The target was a DUF6916 domain-containing protein from Gammaproteobacteria. Its site was a stretch of strands and neighbouring loops, with hydrophobic side chains lying among polar and charged ones. All structures and binding effects described here were predicted by computer, and none was measured in an experiment.

The target's sequence was: MEKYNFETLSTLLGQTLRTRVDDTEVEVEILDVARTATHGDKWDAFALYLKHQNDDVMFNQGIYEFSHPELGTAQLFVSPNSHEELEIIFSRRIQPQSEQ

The binder, a nanobody of 120 residues, began as: DVQLVESGGGLVQAGGSLRLSCAASGFTIDEYMMYWGRQAPGKGREWVSGINPYTGRIAYASSVKGRFTISRDNAKNTLYLQMNNLKPEDTALYYCARVDVEDNEVDQYWGQGTQVTVSS

Residues were numbered sequentially along each chain, without an antibody scheme. The nanobody met the target through its framework and its binding loops, CDR1, CDR2 and CDR3. Each candidate introduced substitutions into the running best nanobody and was compared with it.

The first candidate combined Thr28Asp and Asp30Glu in CDR1 with Val101Ile in CDR3. Neither CDR1 residue had a stable partner, while Val101 grazed target Phe77, Ile89 and Ser91. The modelled interface improved, and this became the running best. Ile101 rested against target Ile89, binder Glu102 reached target Arg93, and binder Asp103 formed a salt bridge with that arginine. The new CDR1 residues stayed clear of the target, but no substitution could be credited alone.

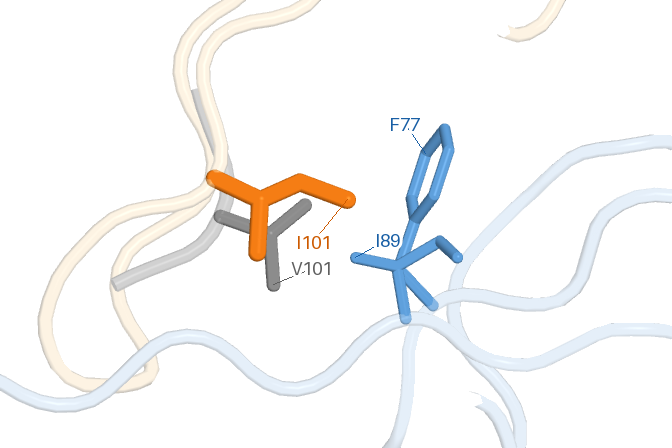
Val101Ile is shown beside target Phe77 and Ile89, with the old side chain gray, the new one orange and target residues blue. Only one of the repeated predictions is pictured each time, with dashes for its possible hydrogen bonds; the description keeps to bonds found in a majority of the models.

Next, Glu30Asp and Ile101Val reversed two of those substitutions, joined by Asn104Asp in CDR3. Glu30 had no steady contact, Ile101 touched target Ile89, and Asn104 lay against target Met1 and Arg92, hydrogen-bonding to the latter. Computed binding went up. Val101 now touched target Phe77, while Asp104 kept the same neighbours and formed a salt bridge with Arg92. Adding a complementary charge with little change in shape plausibly helped. The running best now carried Thr28Asp and Asn104Asp.

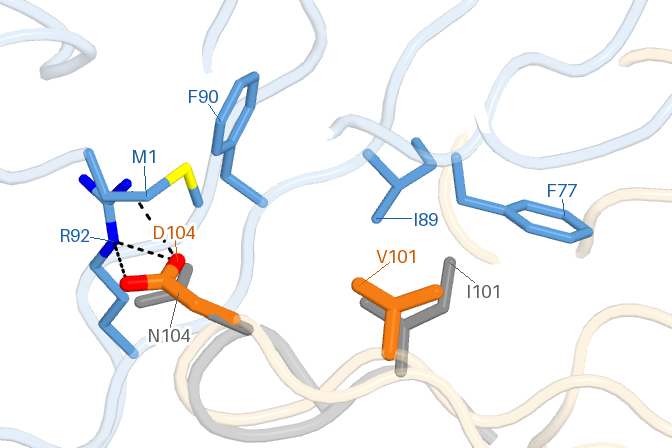
Asn104Asp and Ile101Val are shown with target Met1, Phe77, Ile89 and Arg92.

Asp103Tyr changed a CDR3 residue that paired backbone to backbone with target Ser91 and hydrogen-bonded to the backbone of target Arg93. It was predicted to be severely damaging, and the nanobody could not be placed reliably. A bulky ring may have been incompatible with such a close approach to the strand.

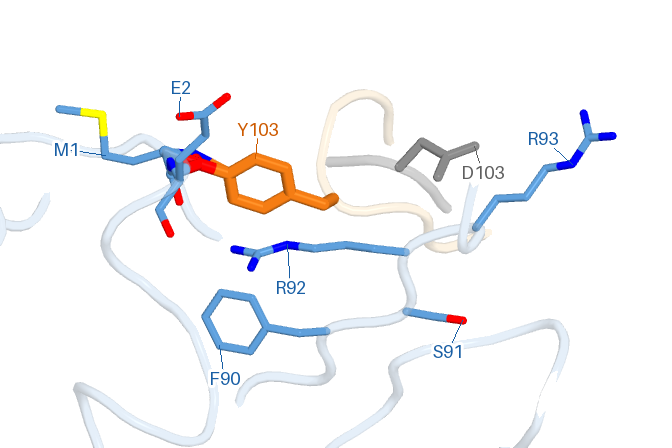
Asp103Tyr is shown near target Ser91, Arg92 and Arg93.

Val101Ile, Asp104Asn and Gln108Glu came together in CDR3. Val101 and Gln108 had both touched target Phe77, and Asp104 had paired with target Arg92. This candidate was predicted to bind much more weakly. Ile101 still reached Phe77, but Glu108 only brushed it, and Asn104 retained just target Met1. The missing salt bridge was a likely contributor, as was a new charge beside an aromatic ring.

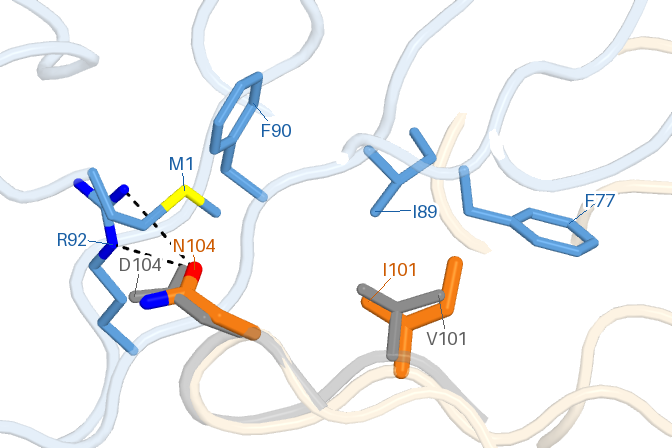
Asp104Asn and Val101Ile appear with target Met1, Phe77 and Arg92.

Val106Leu lengthened a CDR3 side chain that sat against target Ile63 and Phe77. The modelled interface deteriorated. Leu106 kept Ile63 but exchanged Phe77 for target Gln75, while binder Val101 picked up target Ile89. Since valine and leucine are both hydrophobic, the difference probably lay in shape.

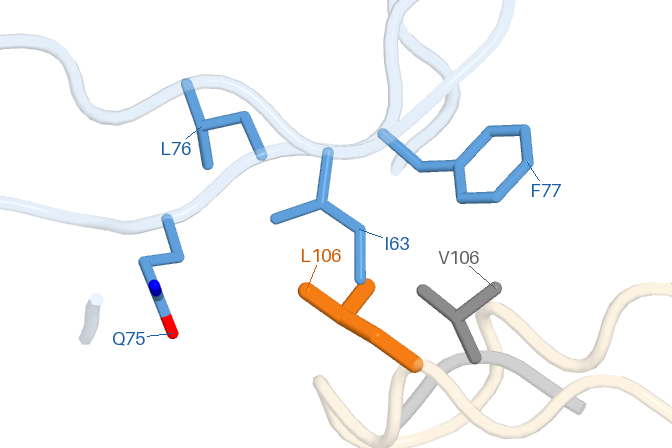
Val106Leu is drawn among target Ile63, Gln75 and Phe77.

Another candidate joined Thr55Tyr and Ala59His in CDR2 to Gln108Leu. Thr55 had hydrogen-bonded to target Glu87, Ala59 had touched target Asn81, and Gln108 target Phe77. Computed binding went down, and the nanobody shifted. Tyr55 had no lasting partner, His59 met target Ser79 and hydrogen-bonded to Asn81, and Leu108 moved to target Ile63. CDR1 gained contacts with target Lys42 and Trp43, but CDR3 lost its backbone bond to target Ser91 and a salt bridge to target Arg93. The gains apparently did not repay the losses.

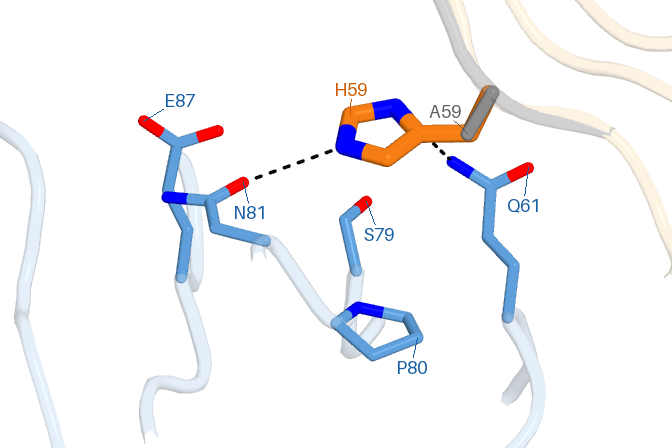
Ala59His is shown near target Ser79 and Asn81, with the old binder laid onto the new pose.

Met33Trp, Asn52Leu and Val99Met altered one residue in each loop. Their partners on the target had been Ile89 for Met33, Glu87 through a hydrogen bond for Asn52, and Phe77 for Val99. The set was predicted to diminish binding greatly, leaving no trustworthy arrangement of the complex. Larger side chains may have crowded the interface, and leucine's side chain could not donate a hydrogen bond.

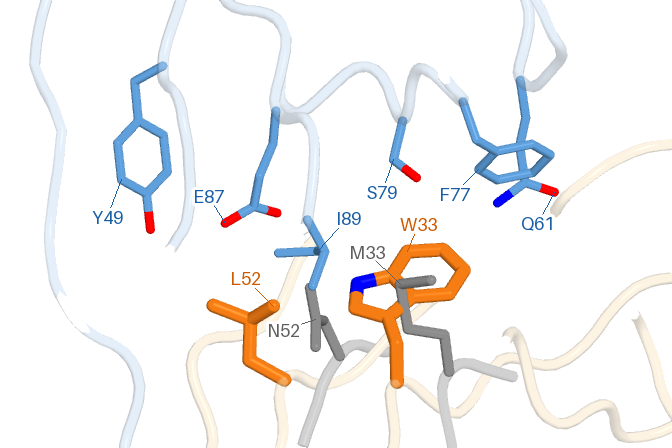
Met33Trp and Asn52Leu appear with target Phe77, Glu87 and Ile89.

Then came Asn52Arg, Arg57Tyr and Val101Ser. Asn52 had bonded to target Glu87, and Val101 had touched target Phe77. Arg57, in CDR2, had hydrogen-bonded to target Tyr49 and formed salt bridges with target Glu85 and Glu87. Computed binding fell steeply, and the nanobody's position became uncertain. An arginine at 52 apparently could not stand in for the one at 57, although the polar serine may also have cost hydrophobic contact.

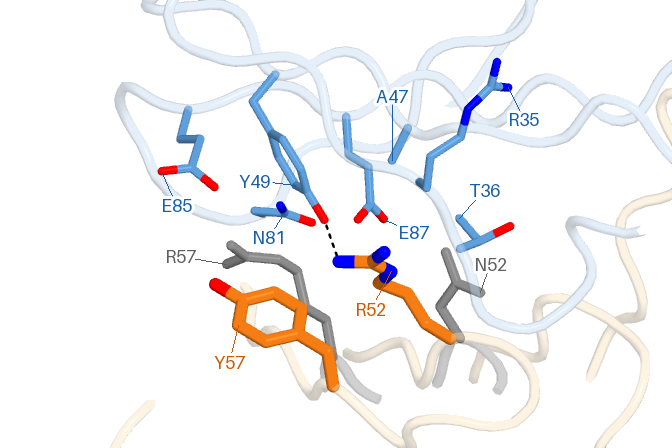
Asn52Arg and Arg57Tyr are shown with target Tyr49, Glu85 and Glu87.

Tyr35Gln in CDR1 accompanied Tyr54Pro and Arg57Pro in CDR2. Tyr35 had rested on target Gln61, and Arg57 had engaged target Tyr49, Glu85 and Glu87. Tyr54 had touched target Thr36, Thr38 and Ile89, with a backbone bond to target Ala37. The modelled interface deteriorated sharply, with no dependable placement. Proline restricts the backbone and lacks an amide hydrogen, so these substitutions may have distorted CDR2 as well as removing its contacts.

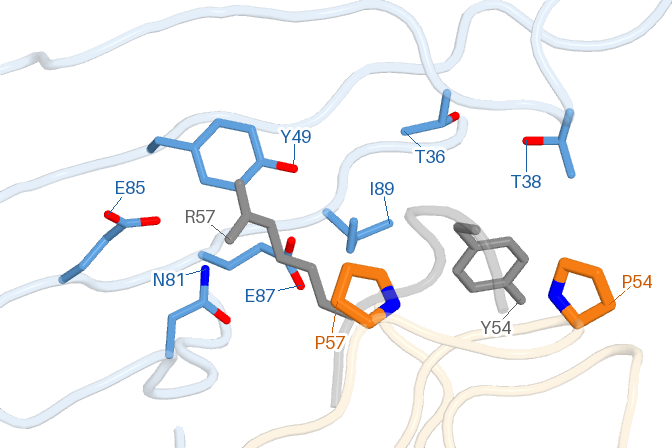
Tyr54Pro and Arg57Pro are laid onto the earlier pose near target Thr36, Tyr49, Glu87 and Ile89.

Asp104Trp replaced the aspartate that touched target Met1 and paired with target Arg92. The candidate was predicted to bind far more weakly. Trp104 lay against target Met1, Phe90 and Arg92 and hydrogen-bonded to the backbone of target Tyr4. However, the salt bridge was gone, as was the hydrogen bond from framework Trp47 to target Gln61. A small, charged residue seemed to suit this spot better than broad packing did.

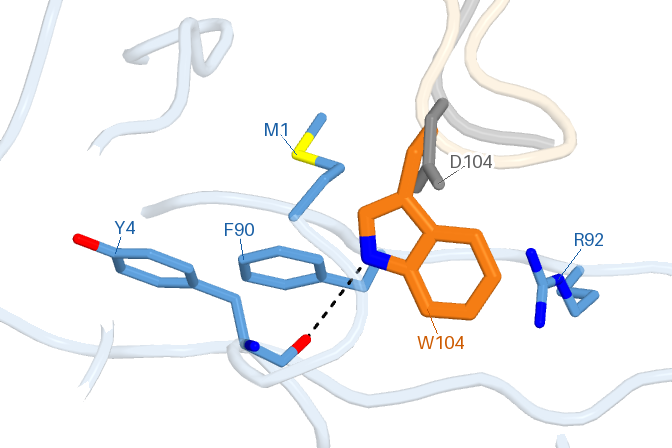
Asp104Trp is drawn with target Met1, Tyr4, Phe90 and Arg92.

Arg57Gln exchanged the partner of target Tyr49, Glu85 and Glu87 for a shorter, neutral residue. Computed binding dropped heavily, and no convincing complex emerged. Glutamine can still form hydrogen bonds, so this single substitution suggested that the acidic patch called for arginine's charge, its reach, or both.

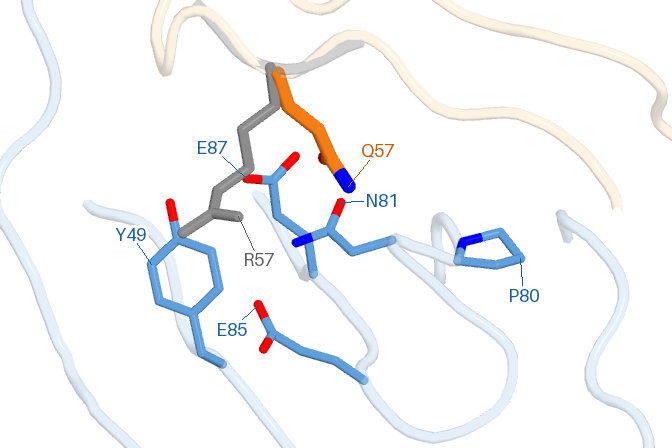
Arg57Gln is laid onto the earlier pose beside target Tyr49, Glu85 and Glu87.

Val99Ala shortened a CDR3 side chain that leaned on target Phe77. It was predicted to be advantageous, and it joined Thr28Asp and Asn104Asp in the running best. Ala99 still touched Phe77, and binder Met33 now reached that ring too. Framework Glu46 met target Met58, although binder Tyr54 lost target Thr36. The smaller residue may have let its neighbours settle around the ring, consistent with the poor showing of the candidate carrying Met99.

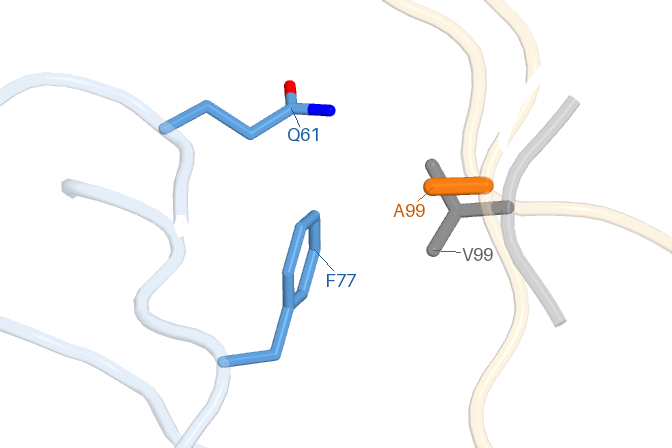
Val99Ala appears beside target Gln61 and Phe77.

Tyr54Val changed the CDR2 tyrosine, which now rested on target Ile89. The substitution was predicted to be highly damaging, and the binding geometry was left unresolved. Hydrophobic character alone seemed insufficient, perhaps because valine lacks the ring's reach and flat face.

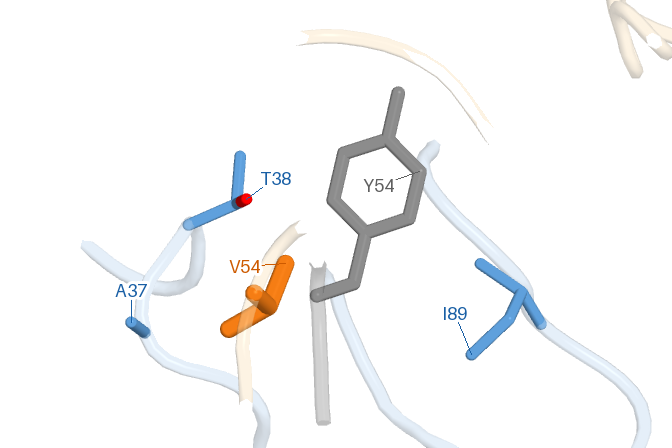
Tyr54Val is laid onto the earlier pose near target Ala37, Thr38 and Ile89.

Tyr35Asp, Tyr54Glu and Val106Thr were tried together. Tyr35 had touched target Gln61, Tyr54 target Ile89, and Val106 target Ile63 and Phe77. Computed binding went far down, and the nanobody had no well-defined position. Threonine resembles valine in shape but brings a hydroxyl, and the acids are costly to remove from water, so added polarity at packing positions was a plausible cause.

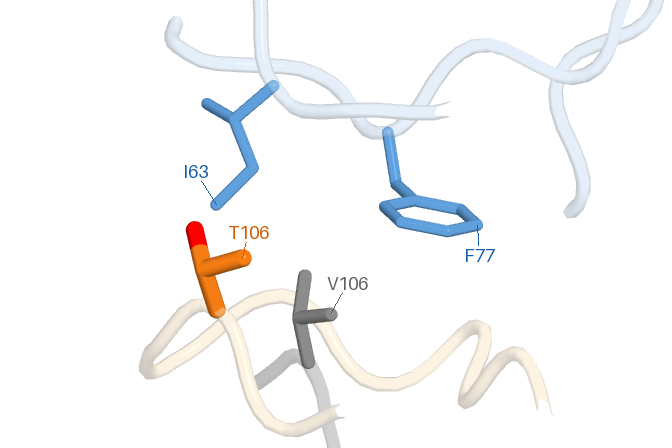
Val106Thr is laid onto the earlier pose beside target Ile63 and Phe77.

Ala59Leu, Asp104Trp and Val106Leu each enlarged a side chain. Ala59 had met target Asn81, Asp104 target Met1 and Arg92, and Val106 target Ile63 and Phe77. The combination was predicted to diminish binding severely, and its contacts could not be read with confidence. Two of these substitutions had already been unfavourable alone, so the effect of Leu59 remained unknown.

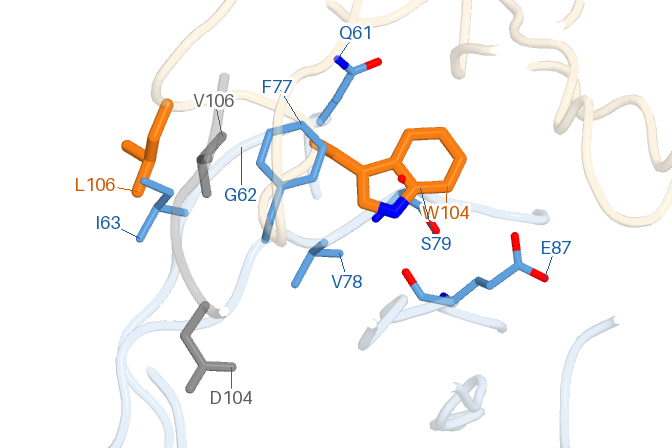
The variant with Asp104Trp and Val106Leu is laid onto the earlier pose, with target Gln61, Ile63 and Phe77 drawn.

Ala99Val, Val101Ile and Asp104Asn revisited CDR3, where Ala99 and Val101 touched target Phe77 and Asp104 paired with target Arg92. The modelled interface deteriorated greatly. Val99 and Ile101 both kept Phe77, and Ile101 added target Ile89, but Asn104 offered Arg92 only a hydrogen bond, and binder Val106 lost target Ile63. The lost charge and the extra bulk at 99 were likelier causes than Ile101, which had also appeared in an improved candidate.

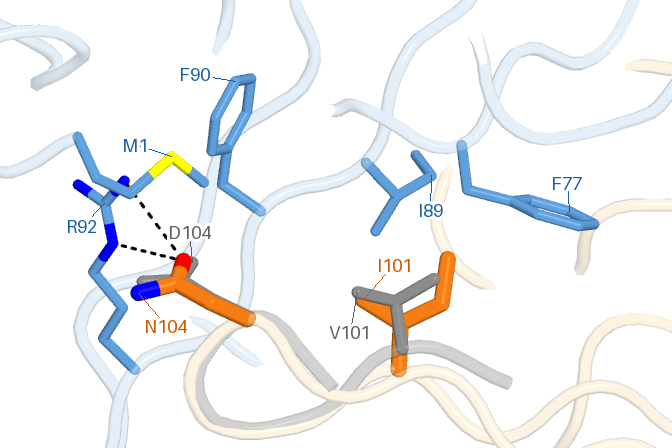
Asp104Asn and Val101Ile are drawn with target Met1, Phe77, Ile89 and Arg92.

Tyr54Gln put an amide in place of the ring lying on target Ile89. This candidate was predicted to bind much more weakly and could not be positioned with any certainty. Taken with the valine result, that pointed to a preference for an aromatic side chain here.

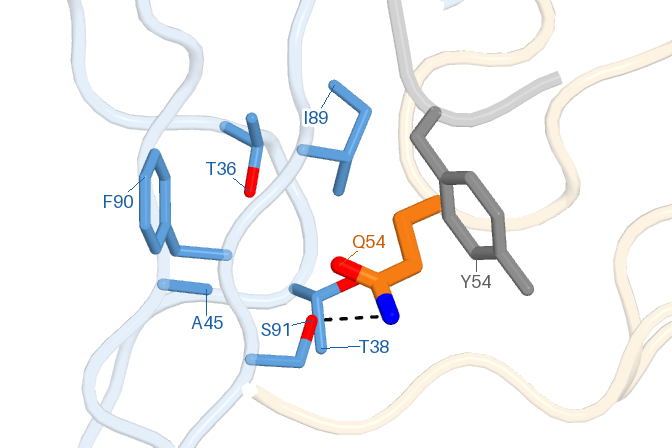
Tyr54Gln is shown near target Thr36, Thr38 and Ile89.

Tyr35Phe, Thr55Val and Asp103Asn each roughly preserved side-chain shape. Tyr35 had touched target Gln61, Thr55 had hydrogen-bonded to target Glu87, and Asp103 had bonded to the target backbone at Ser91 and Arg93. Computed binding plunged, with no reliable picture of the complex. The lost hydroxyls or the lost charge presumably mattered, though their effects could not be separated.

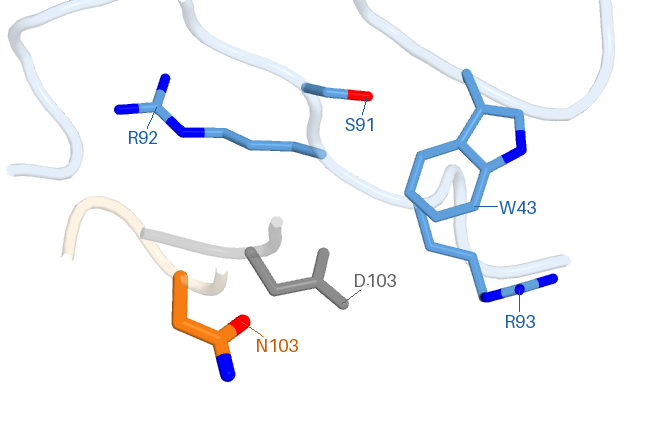
Asp103Asn is laid onto the earlier pose near target Trp43, Ser91 and Arg93.

The best design overall carried Thr28Asp, Val99Ala and Asn104Asp, and its sequence was: DVQLVESGGGLVQAGGSLRLSCAASGFDIDEYMMYWGRQAPGKGREWVSGINPYTGRIAYASSVKGRFTISRDNAKNTLYLQMNNLKPEDTALYYCARADVEDDEVDQYWGQGTQVTVSS

It was predicted to bind far more tightly than the starting nanobody, with moderate confidence in its modelled interface. Asp28 made no steady target contact, and its own contribution was never isolated.

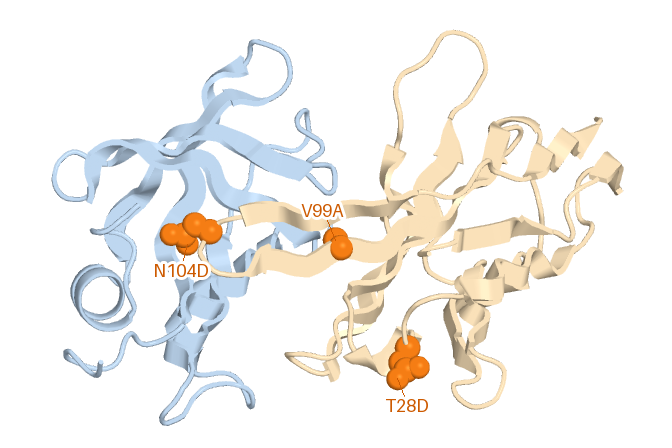
The whole final complex is shown with the target pale blue, the binder pale orange and the side chains that differ from the start as orange spheres.

So what did this target want from a binder? Around target Phe77 and Ile63, the predictions favoured compact hydrophobic side chains, with alanine over valine at binder position 99 and valine over leucine at 106. Binder Met33, Val101 and Gln108 completed that patch, while binder Tyr35 and Trp47 lay against target Gln61.

Elsewhere, the predictions favoured complementary charges and hydrogen bonds. Target Glu87 was best met by a long, positive arginine at binder position 57, accompanied by the donors Asn52 and Thr55. Target Arg92 was best met by a small acid at binder position 104, with binder Asp103 holding the adjacent target backbone. Binder position 54 did best with its tyrosine ring against target Ile89.

The changes to avoid, on these predictions, were removing that ring, neutralizing binder position 57 or 104, and putting large aromatics at 103 or 104. Added bulk sometimes brought new contacts, but the modelled interface generally fared better with side chains that fitted the space and complemented the nearby charge.